# Shaping a nanobody against a bacterial DUF86 protein

The target was a bacterial DUF86 domain-containing protein, and the sequence used may represent just one domain of it. The site was a largely helical surface with an adjoining loop, where hydrophobic side chains lay among polar and charged ones.

Target sequence: MKDDKVFLHNILESIIKIETYTNSGKDKFMTSGIIQDAVIRNLEIIGEATKRISQELKEQTPEIPWRQMAGLRDVLIHDYMGIA

Starting nanobody: EVQLVESGGGLVQPGGSLRLSCAASGFLFSFYAMSWVRQAPGKGLEWIGRIIPSGITNYNPSLKSLVTISRDNSKNTLYLQMNSLRAEDTATYYCARESWTFSSFGIYYGGAMDYWGQGTTVTVSS

Predicted starting complex, target first:
């Protein structure tokens, strides 16, 4: 099963969820543990699905920062939440 | 190769409505925030609004009552619906792709517009 379409759908769905959860802005995100946990879980889903995307598709879409997408959870934790 | 092709421009009477389309190819359309920008003759660029992958839109406050941006990811197409058109809405209308910008909230699309279409001209005249 080398169906990049499934993993792209999972990534997109998680991006959409993060956008929805954070639509109320930074202040709400910084004070809501429930929103924080939901965003972190979806960043983990994005990272895992990114690992499943074929090398061929990644080479055909070099403008997408596939490597950096796997690290977004850690960026969030380090830059905004202060958790090492 | 990234391509953006606007269509649907033309002559329309004051008070009329028009829907512009932007056909996208060469990239994963559904993953990108997309914007509409216009340029009236002899004027600078005016940002109209944008739509992100979730379908959330943001509009230039001065144009919010006139426009609706939507997208159809199955057709790789961005739309601009304009209503109650006036002579001052005469312009070339461009679609543009927003670059990926990273932030602590995840992926934000607030960066530069890295690819632009050729534009489609709308003329509002009696």
């Amino acid at each position: 099963m080398k169906d990049d379409k499934v993993f792209l759908h999972n990534i997109l769905e998680s991006i959409i969820k993060i956008e929805t959860y954070t639509n109320s802005g930074k202040d709400k995100f910084m004070t809501s543990g429930i929103i924080q946990d939901a965003v972190i879980r979806n960043l983990e889903i994005i990272g895992e699905a990114t690992k499943r995307i074929s090398q061929e598709l990644k080479e055909q879409t070099p403008e997408i920062p596939w490597r950096q997408m796997a690290g977004l959870r850690d960026v969030l934790i380090h830059d905004y939440m202060g958790i090492a | 190769e990234v391509q953006l092709v606007e269509s649907g421009g033309g002559l329309v009477q004051p008070g009329g409505s028009l829907r512009l389309s932007c056909a996208a190819s060469g990239f994963l359309f559904s993953f990108y925030a997309m914007s509409w920008v216009r340029q009236a003759p002899g004027k600078g660029l005016e940002w109209i609004g944008r739509i992100i992958p979730s379908g959330i839109t943001n509009y230039n406050p001065s144009l919010k009552s006139l426009v609706t941006i939507s997208r159809d990811n199955s057709k790789n197409t961005l739309y601009l619906q304009m209503n109650s058109l006036r002579a001052e809405d005469t312009a070339t209308y461009y679609c543009a792709r927003e670059s990926w910008t990273f932030s602590s909230f995840g992926i934000y699309y607030g960066g530069a517009m890295d690819y632009w279409g050729q534009g489609t001209t709308v003329t509002v005249s009696s």

Residues are numbered sequentially along each chain, without an antibody numbering scheme. Substitutions always refer to the nanobody, whose binding loops are CDR1, CDR2 and CDR3. All structures and effects on binding described here were predicted by a model, not measured in a laboratory.

## CDR3 and its neighbouring loops

The first variant combined I52->L/W100->Y/S104->I/Y108->F. In CDR2, I52 lay against the target's E19. In CDR3, W100 touched target I15, P65 and M69, S104 hydrogen-bonded to target Y80, and Y108 had no consistent partner.

The modelled interface improved, making this the running best. L52 stayed on E19, Y100 kept only P65, and I104 met target L76 and Y80. F108 reached target I15, I46 and L72, while the binder's Y109 gained a hydrogen bond to E19. Removing a hydroxyl may have suited ring 108 to its hydrophobic surroundings, although no substitution was tested alone.

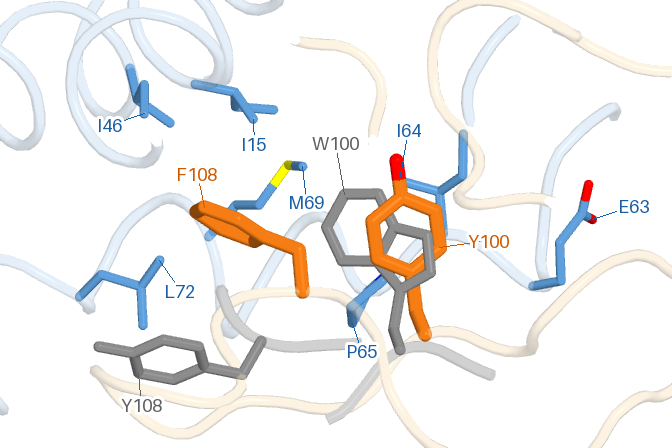
W100->Y and Y108->F near target I15, I46, P65, M69 and L72, with old side chains gray, new ones orange and target residues blue. Here and below, any dashes link polar atoms that lie close in one sampled model; the description keeps to bonds found in a majority of the models.

Next came S103->V, at a CDR3 serine that only grazed the target's Y80. The modelled interaction stayed about the same, and the substitution was not kept. Valine also just brushed Y80, suggesting a peripheral position. Some contacts of the binder's F108 and Y109 disappeared without evident cost.

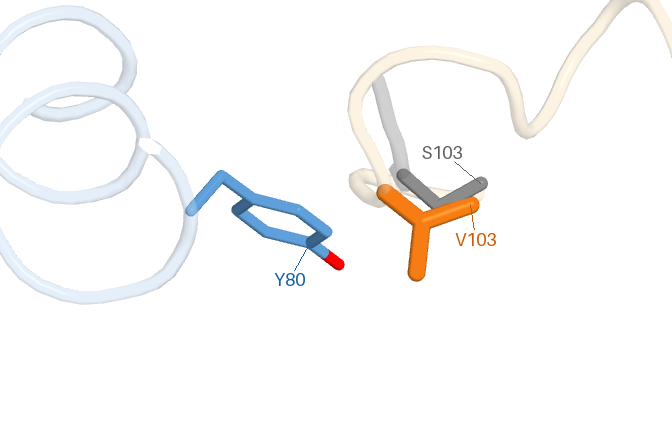
S103->V beside the target's Y80.

L28->M/F31->N/Y32->I/F105->W spanned two loops. In CDR1, L28 touched target T61, F31 covered target L8, I11, L12 and I15, and Y32 hydrogen-bonded to target E63. CDR3's F105 rested on target T22, G25, K26 and F29.

The modelled interface deteriorated sharply, and the nanobody could not be placed reliably. Putting polar asparagine against a hydrophobic patch was one plausible cause.

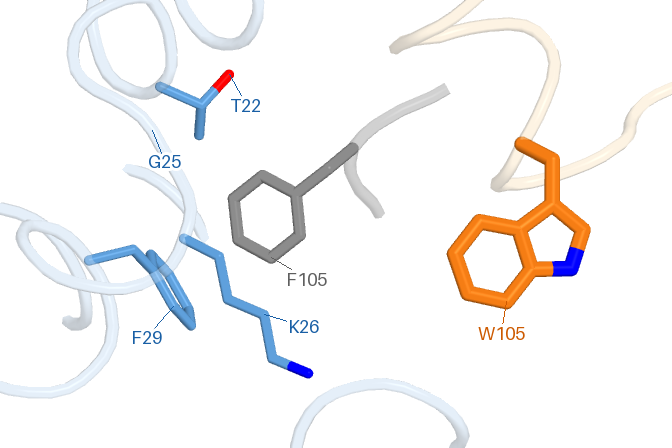
F105->W laid onto the earlier design's pose, with target T22, G25, K26 and F29.

In P53->Y/F102->L/I104->W/F105->M, the CDR2 proline had touched target E19. Within CDR3, F102 had met target P65, Q68 and L72, I104 target L76 and Y80, and F105 the patch around target F29. This combination was expected to hurt greatly. No dependable binding geometry emerged, so contacts could not explain the loss.

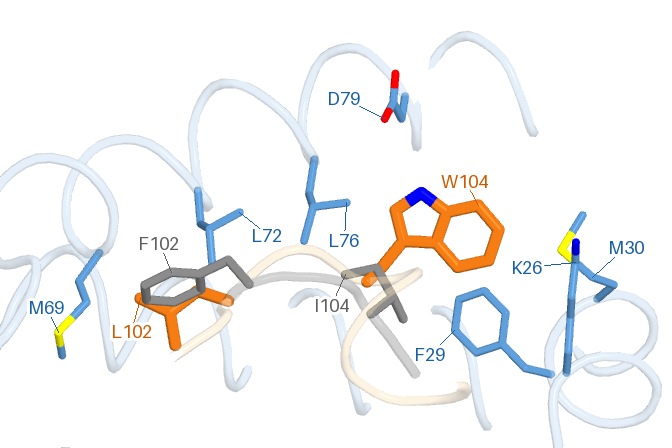
I104->W and F102->L, with target residues including F29, M69, L72 and L76.

L52->I/Y100->W/F105->L/I107->V restored two starting residues and shortened two others. L52 had touched target E19, Y100 target P65 and F105 the target's F29 patch, while I107 skimmed target I18.

The modelled interaction got weaker. W100 added target I64 and M69, but L105 held only target K26 and F29, and V107 found no stable partner. The smaller side chains may have given up more than tryptophan supplied.

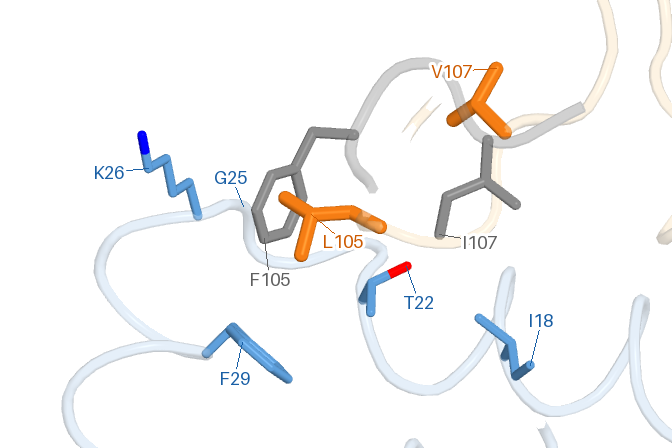
F105->L and I107->V near target I18, T22, G25, K26 and F29.

Another variant carried S30->F/Y100->H/F102->M/F105->S. CDR1's S30 had scarcely reached target L12, Y100 and F102 had shared target P65, and F105 had covered the target's F29 patch.

A large deterioration of the modelled interface followed. F30 settled on L12, and H100 and M102 both retained P65, but S105 made no lasting contact. The binder's L28 and Y32 also lost packing on the target loop. Serine probably could not replace a broad aromatic surface, though the other substitutions may have contributed.

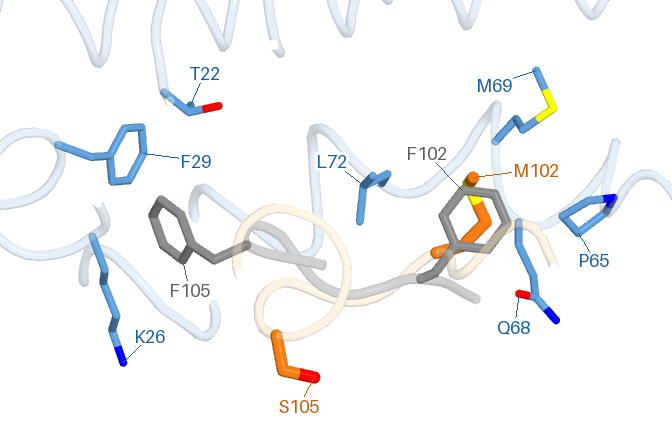
F102->M and F105->S, with target residues including K26, F29, P65, Q68 and M69.

## CDR1 and CDR2 along the target's loop and helix

Y32->F removed the hydroxyl from the CDR1 tyrosine that leaned on target E63 and hydrogen-bonded to it. The modelled interaction got much stronger, and this variant became the running best.

F32 lost the hydrogen bond but lay against both E63 and target I64, and its neighbour F31 reached I64 too. The less polar ring probably let CDR1 sit more snugly against the target loop. A hydrogen bond can be worth little when both partners must give up water to form it.

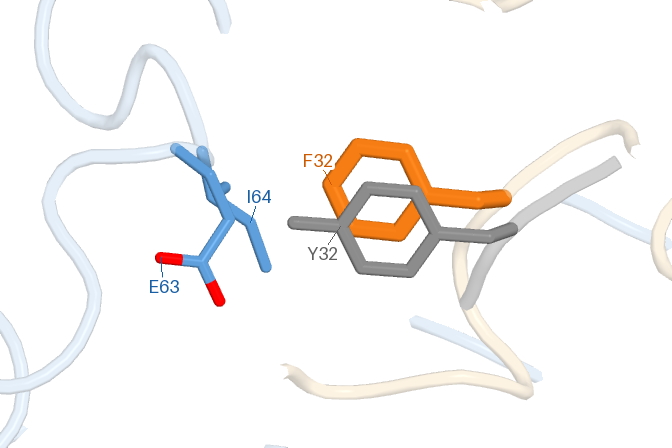
Y32->F beside the target's E63 and I64.

L52->Y/P53->L/S54->R/I104->T altered three CDR2 residues gathered around target E19. S54 had hydrogen-bonded to that glutamate and touched target I16, while I104 lay on target Y80 and made a backbone hydrogen bond to it.

The modelled interface deteriorated markedly. Y52 hardly met E19, and L53 reached target I15. R54 kept a backbone hydrogen bond to E19 but traded the side-chain one for a bond to target T20, and T104 lost its bond to Y80. Bulkier residues may have disturbed the close fit of CDR2.

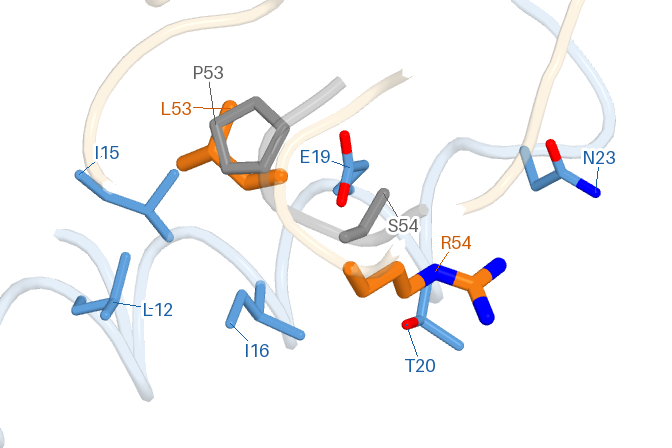
S54->R and P53->L near target I15, I16, E19 and T20.

## CDR3 on the hydrophobic face

P53->K/Y100->S/I104->M/F108->M replaced the residues touching target E19, P65, Y80 and the I15, I46 and L72 cluster, respectively. Together they were expected to hurt badly, and the model gave no trustworthy placement. Losing two aromatic rings may have left CDR3 poorly supported.

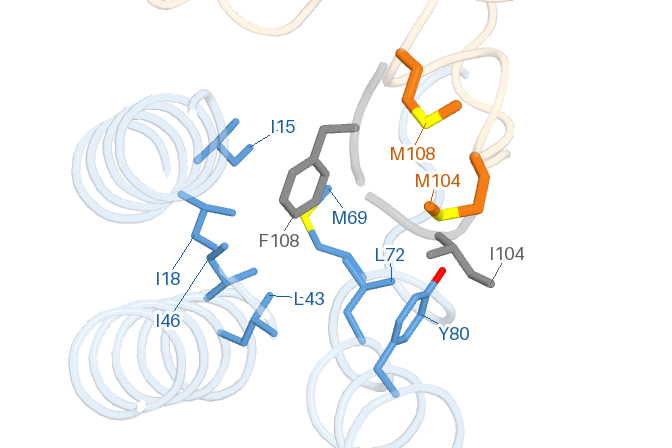
F108->M and I104->M laid onto the earlier design's pose, with target I15, I46, L72 and Y80.

R97->D/F102->K/F105->Y/F108->V stayed within CDR3. R97 had brushed target E63, F102 and F108 had shared target L72, and F105 had contacted target K26, F29 and Y80. The modelled interaction became far weaker, with the nanobody's position left uncertain. New charges and reduced hydrophobic bulk were both possible causes.

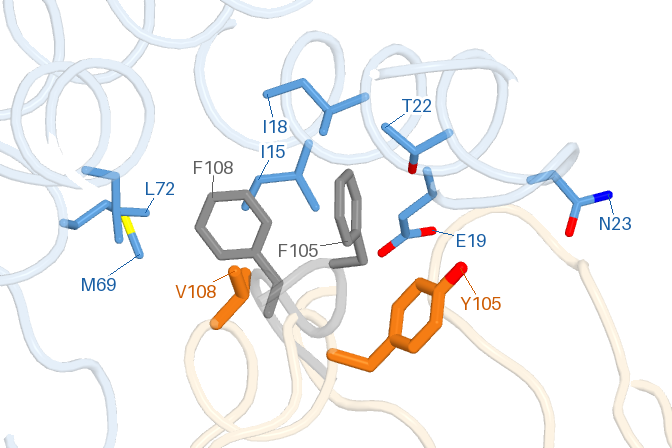
F105->Y and F108->V laid onto the earlier design's pose, with target I15, E19, T22 and L72.

With L52->G/Y100->W/I104->G/F105->L, the outgoing residues had touched target E19, P65, Y80 and the F29 patch, in that order. The modelled interface deteriorated. The glycines made little or no contact, and L105 shifted to target I15. W100 spread across target I15, I64, P65 and M69, and the binder's R50 formed a salt bridge with E19, but these gains apparently did not offset the lost packing.

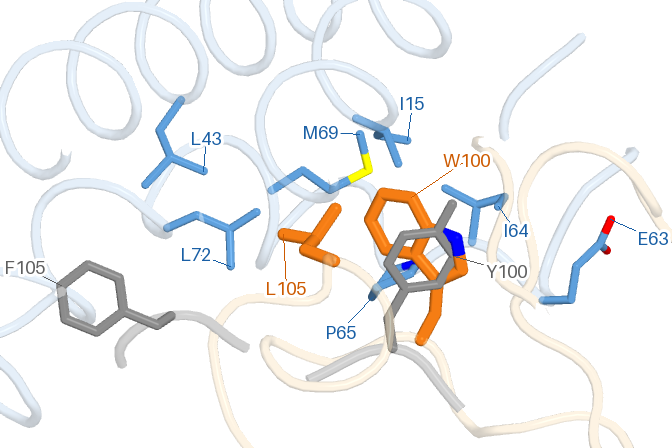
F105->L and Y100->W, with the old binder laid onto the new pose near target I15, I64, P65 and M69.

## Around the target's E19

L52->R put a positive charge where leucine had rested against target E19. The modelled interaction was essentially unchanged, so leucine stayed. Arginine lay against E19 without forming a salt bridge, a reminder that neighbouring opposite charges need not pair.

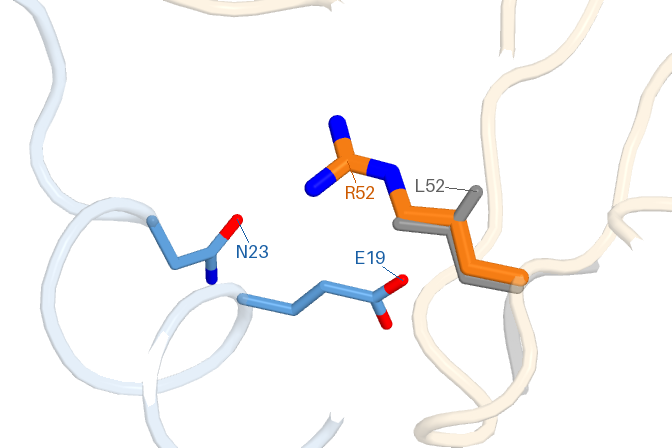
L52->R beside the target's E19 and N23.

Y109->N shortened a CDR3 residue that, in the running best, only skimmed target E19. It was expected neither to help nor to hurt and was not carried forward. Asparagine had no regular partner, suggesting that the ring had added little at the interface.

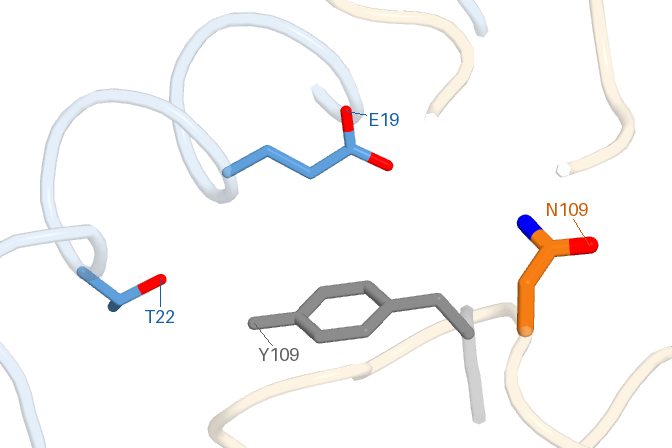
Y109->N near the target's E19 and T22.

## Across the three binding loops

S30->L/S54->R/R97->Y/F108->P involved every CDR. S30 and R97 had grazed target L12 and E63, respectively, S54 had hydrogen-bonded to target E19, and F108 had sat against target I15, I46 and L72. The modelled interaction weakened greatly, and no convincing arrangement emerged. Proline may have distorted CDR3 while removing its aromatic contact, though its effect was not isolated.

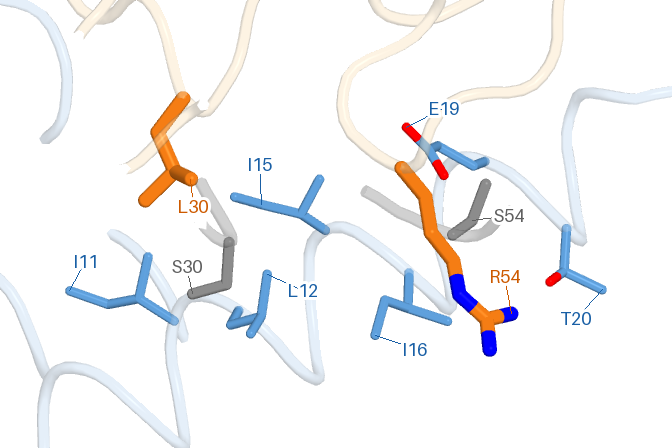
S54->R and S30->L, with target residues including L12, I16, E19 and T20.

S30->E/F31->L/I56->N/I104->G also involved all three loops. S30 had bordered target L12, and F31 had covered target L8, I11, L12, I15 and I64. CDR2's I56 had touched target E19 and N23, and I104 target Y80.

The set was expected to hurt severely. E30 and L31 each touched only L12, N56 lost its hold, and G104 kept just the backbone hydrogen bond to Y80. Thinner packing across the site was the likely explanation.

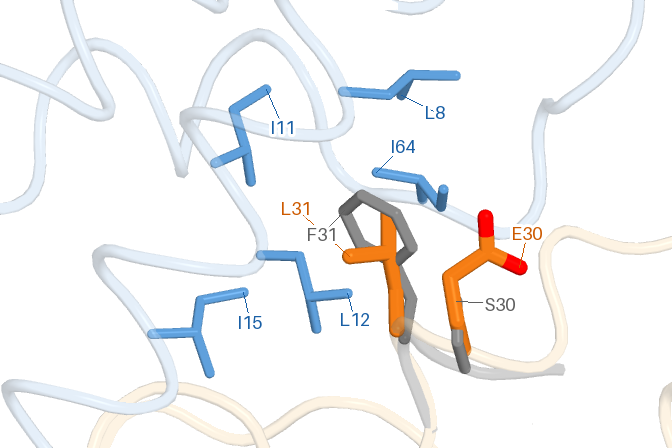
F31->L and S30->E near target L8, I11, L12, I15 and I64.

In P53->H/F102->E/S103->G/I107->W, P53 had met target E19, and F102 target P65, Q68 and L72. S103 and I107 had lightly brushed target Y80 and L72, respectively.

The modelled interface deteriorated steeply. H53 gained hydrogen bonds to E19, W107 leaned on L72, and the binder's R97 formed a salt bridge with target E63, yet E102 barely reached Q68. Exchanging a well-seated ring for a charge may have outweighed those additions.

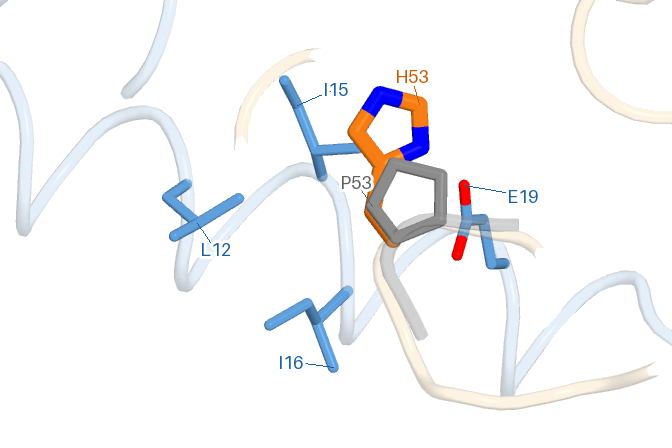
P53->H near the target's L12, I15, I16 and E19.

## What this target wants from a binder

The best design overall carried I52->L/W100->Y/S104->I/Y108->F together with Y32->F. Its interface was confidently predicted, and its modelled interaction was much stronger than that of the starting nanobody.

Final sequence: EVQLVESGGGLVQPGGSLRLSCAASGFLFSFFAMSWVRQAPGKGLEWIGRILPSGITNYNPSLKSLVTISRDNSKNTLYLQMNSLRAEDTATYYCARESYTFSIFGIFYGGAMDYWGQGTTVTVSS

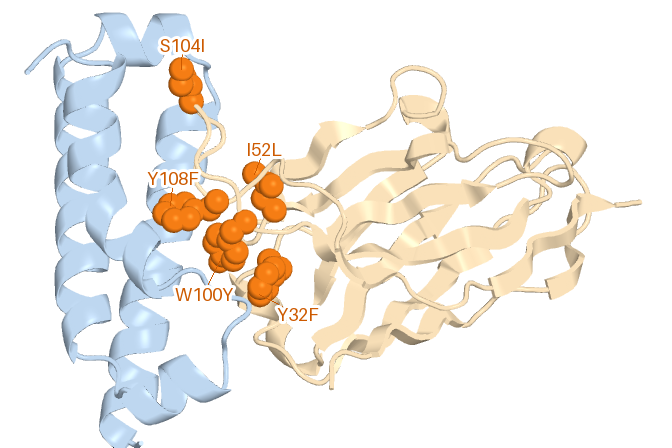
The whole final complex, with the target pale blue, the binder pale orange and side chains that differ from the start as orange spheres.

The predictions favored hydrophobic rings across the site. In CDR1, F31 covered the target's patch from L8 to I15, while L28 and F32 met the loop around target I64. The preference for phenylalanine over tyrosine at 32 was the only gain traced to a single substitution.

In CDR3, the favored arrangement placed F102 on target P65, Q68 and L72, F105 on target K26, F29 and Y80, and F108 on target I15, I46 and L72. Y100 added packing on target P65, and I104 on target Y80. In CDR2, compact P53 and hydrogen-bonding S54 fitted around target E19, with I56 alongside. Binder positions 52, 103 and 109 each tolerated the one substitution tried there alone.

The predictions disfavored variants that made the contacting phenylalanines smaller, polar or charged, or that put bulky residues at 53 and 54. Those substitutions always came in groups, so their individual costs remained uncertain. Variants that gained a salt bridge while giving up aromatic packing still fared worse, so the predictions favored preserving that packing first.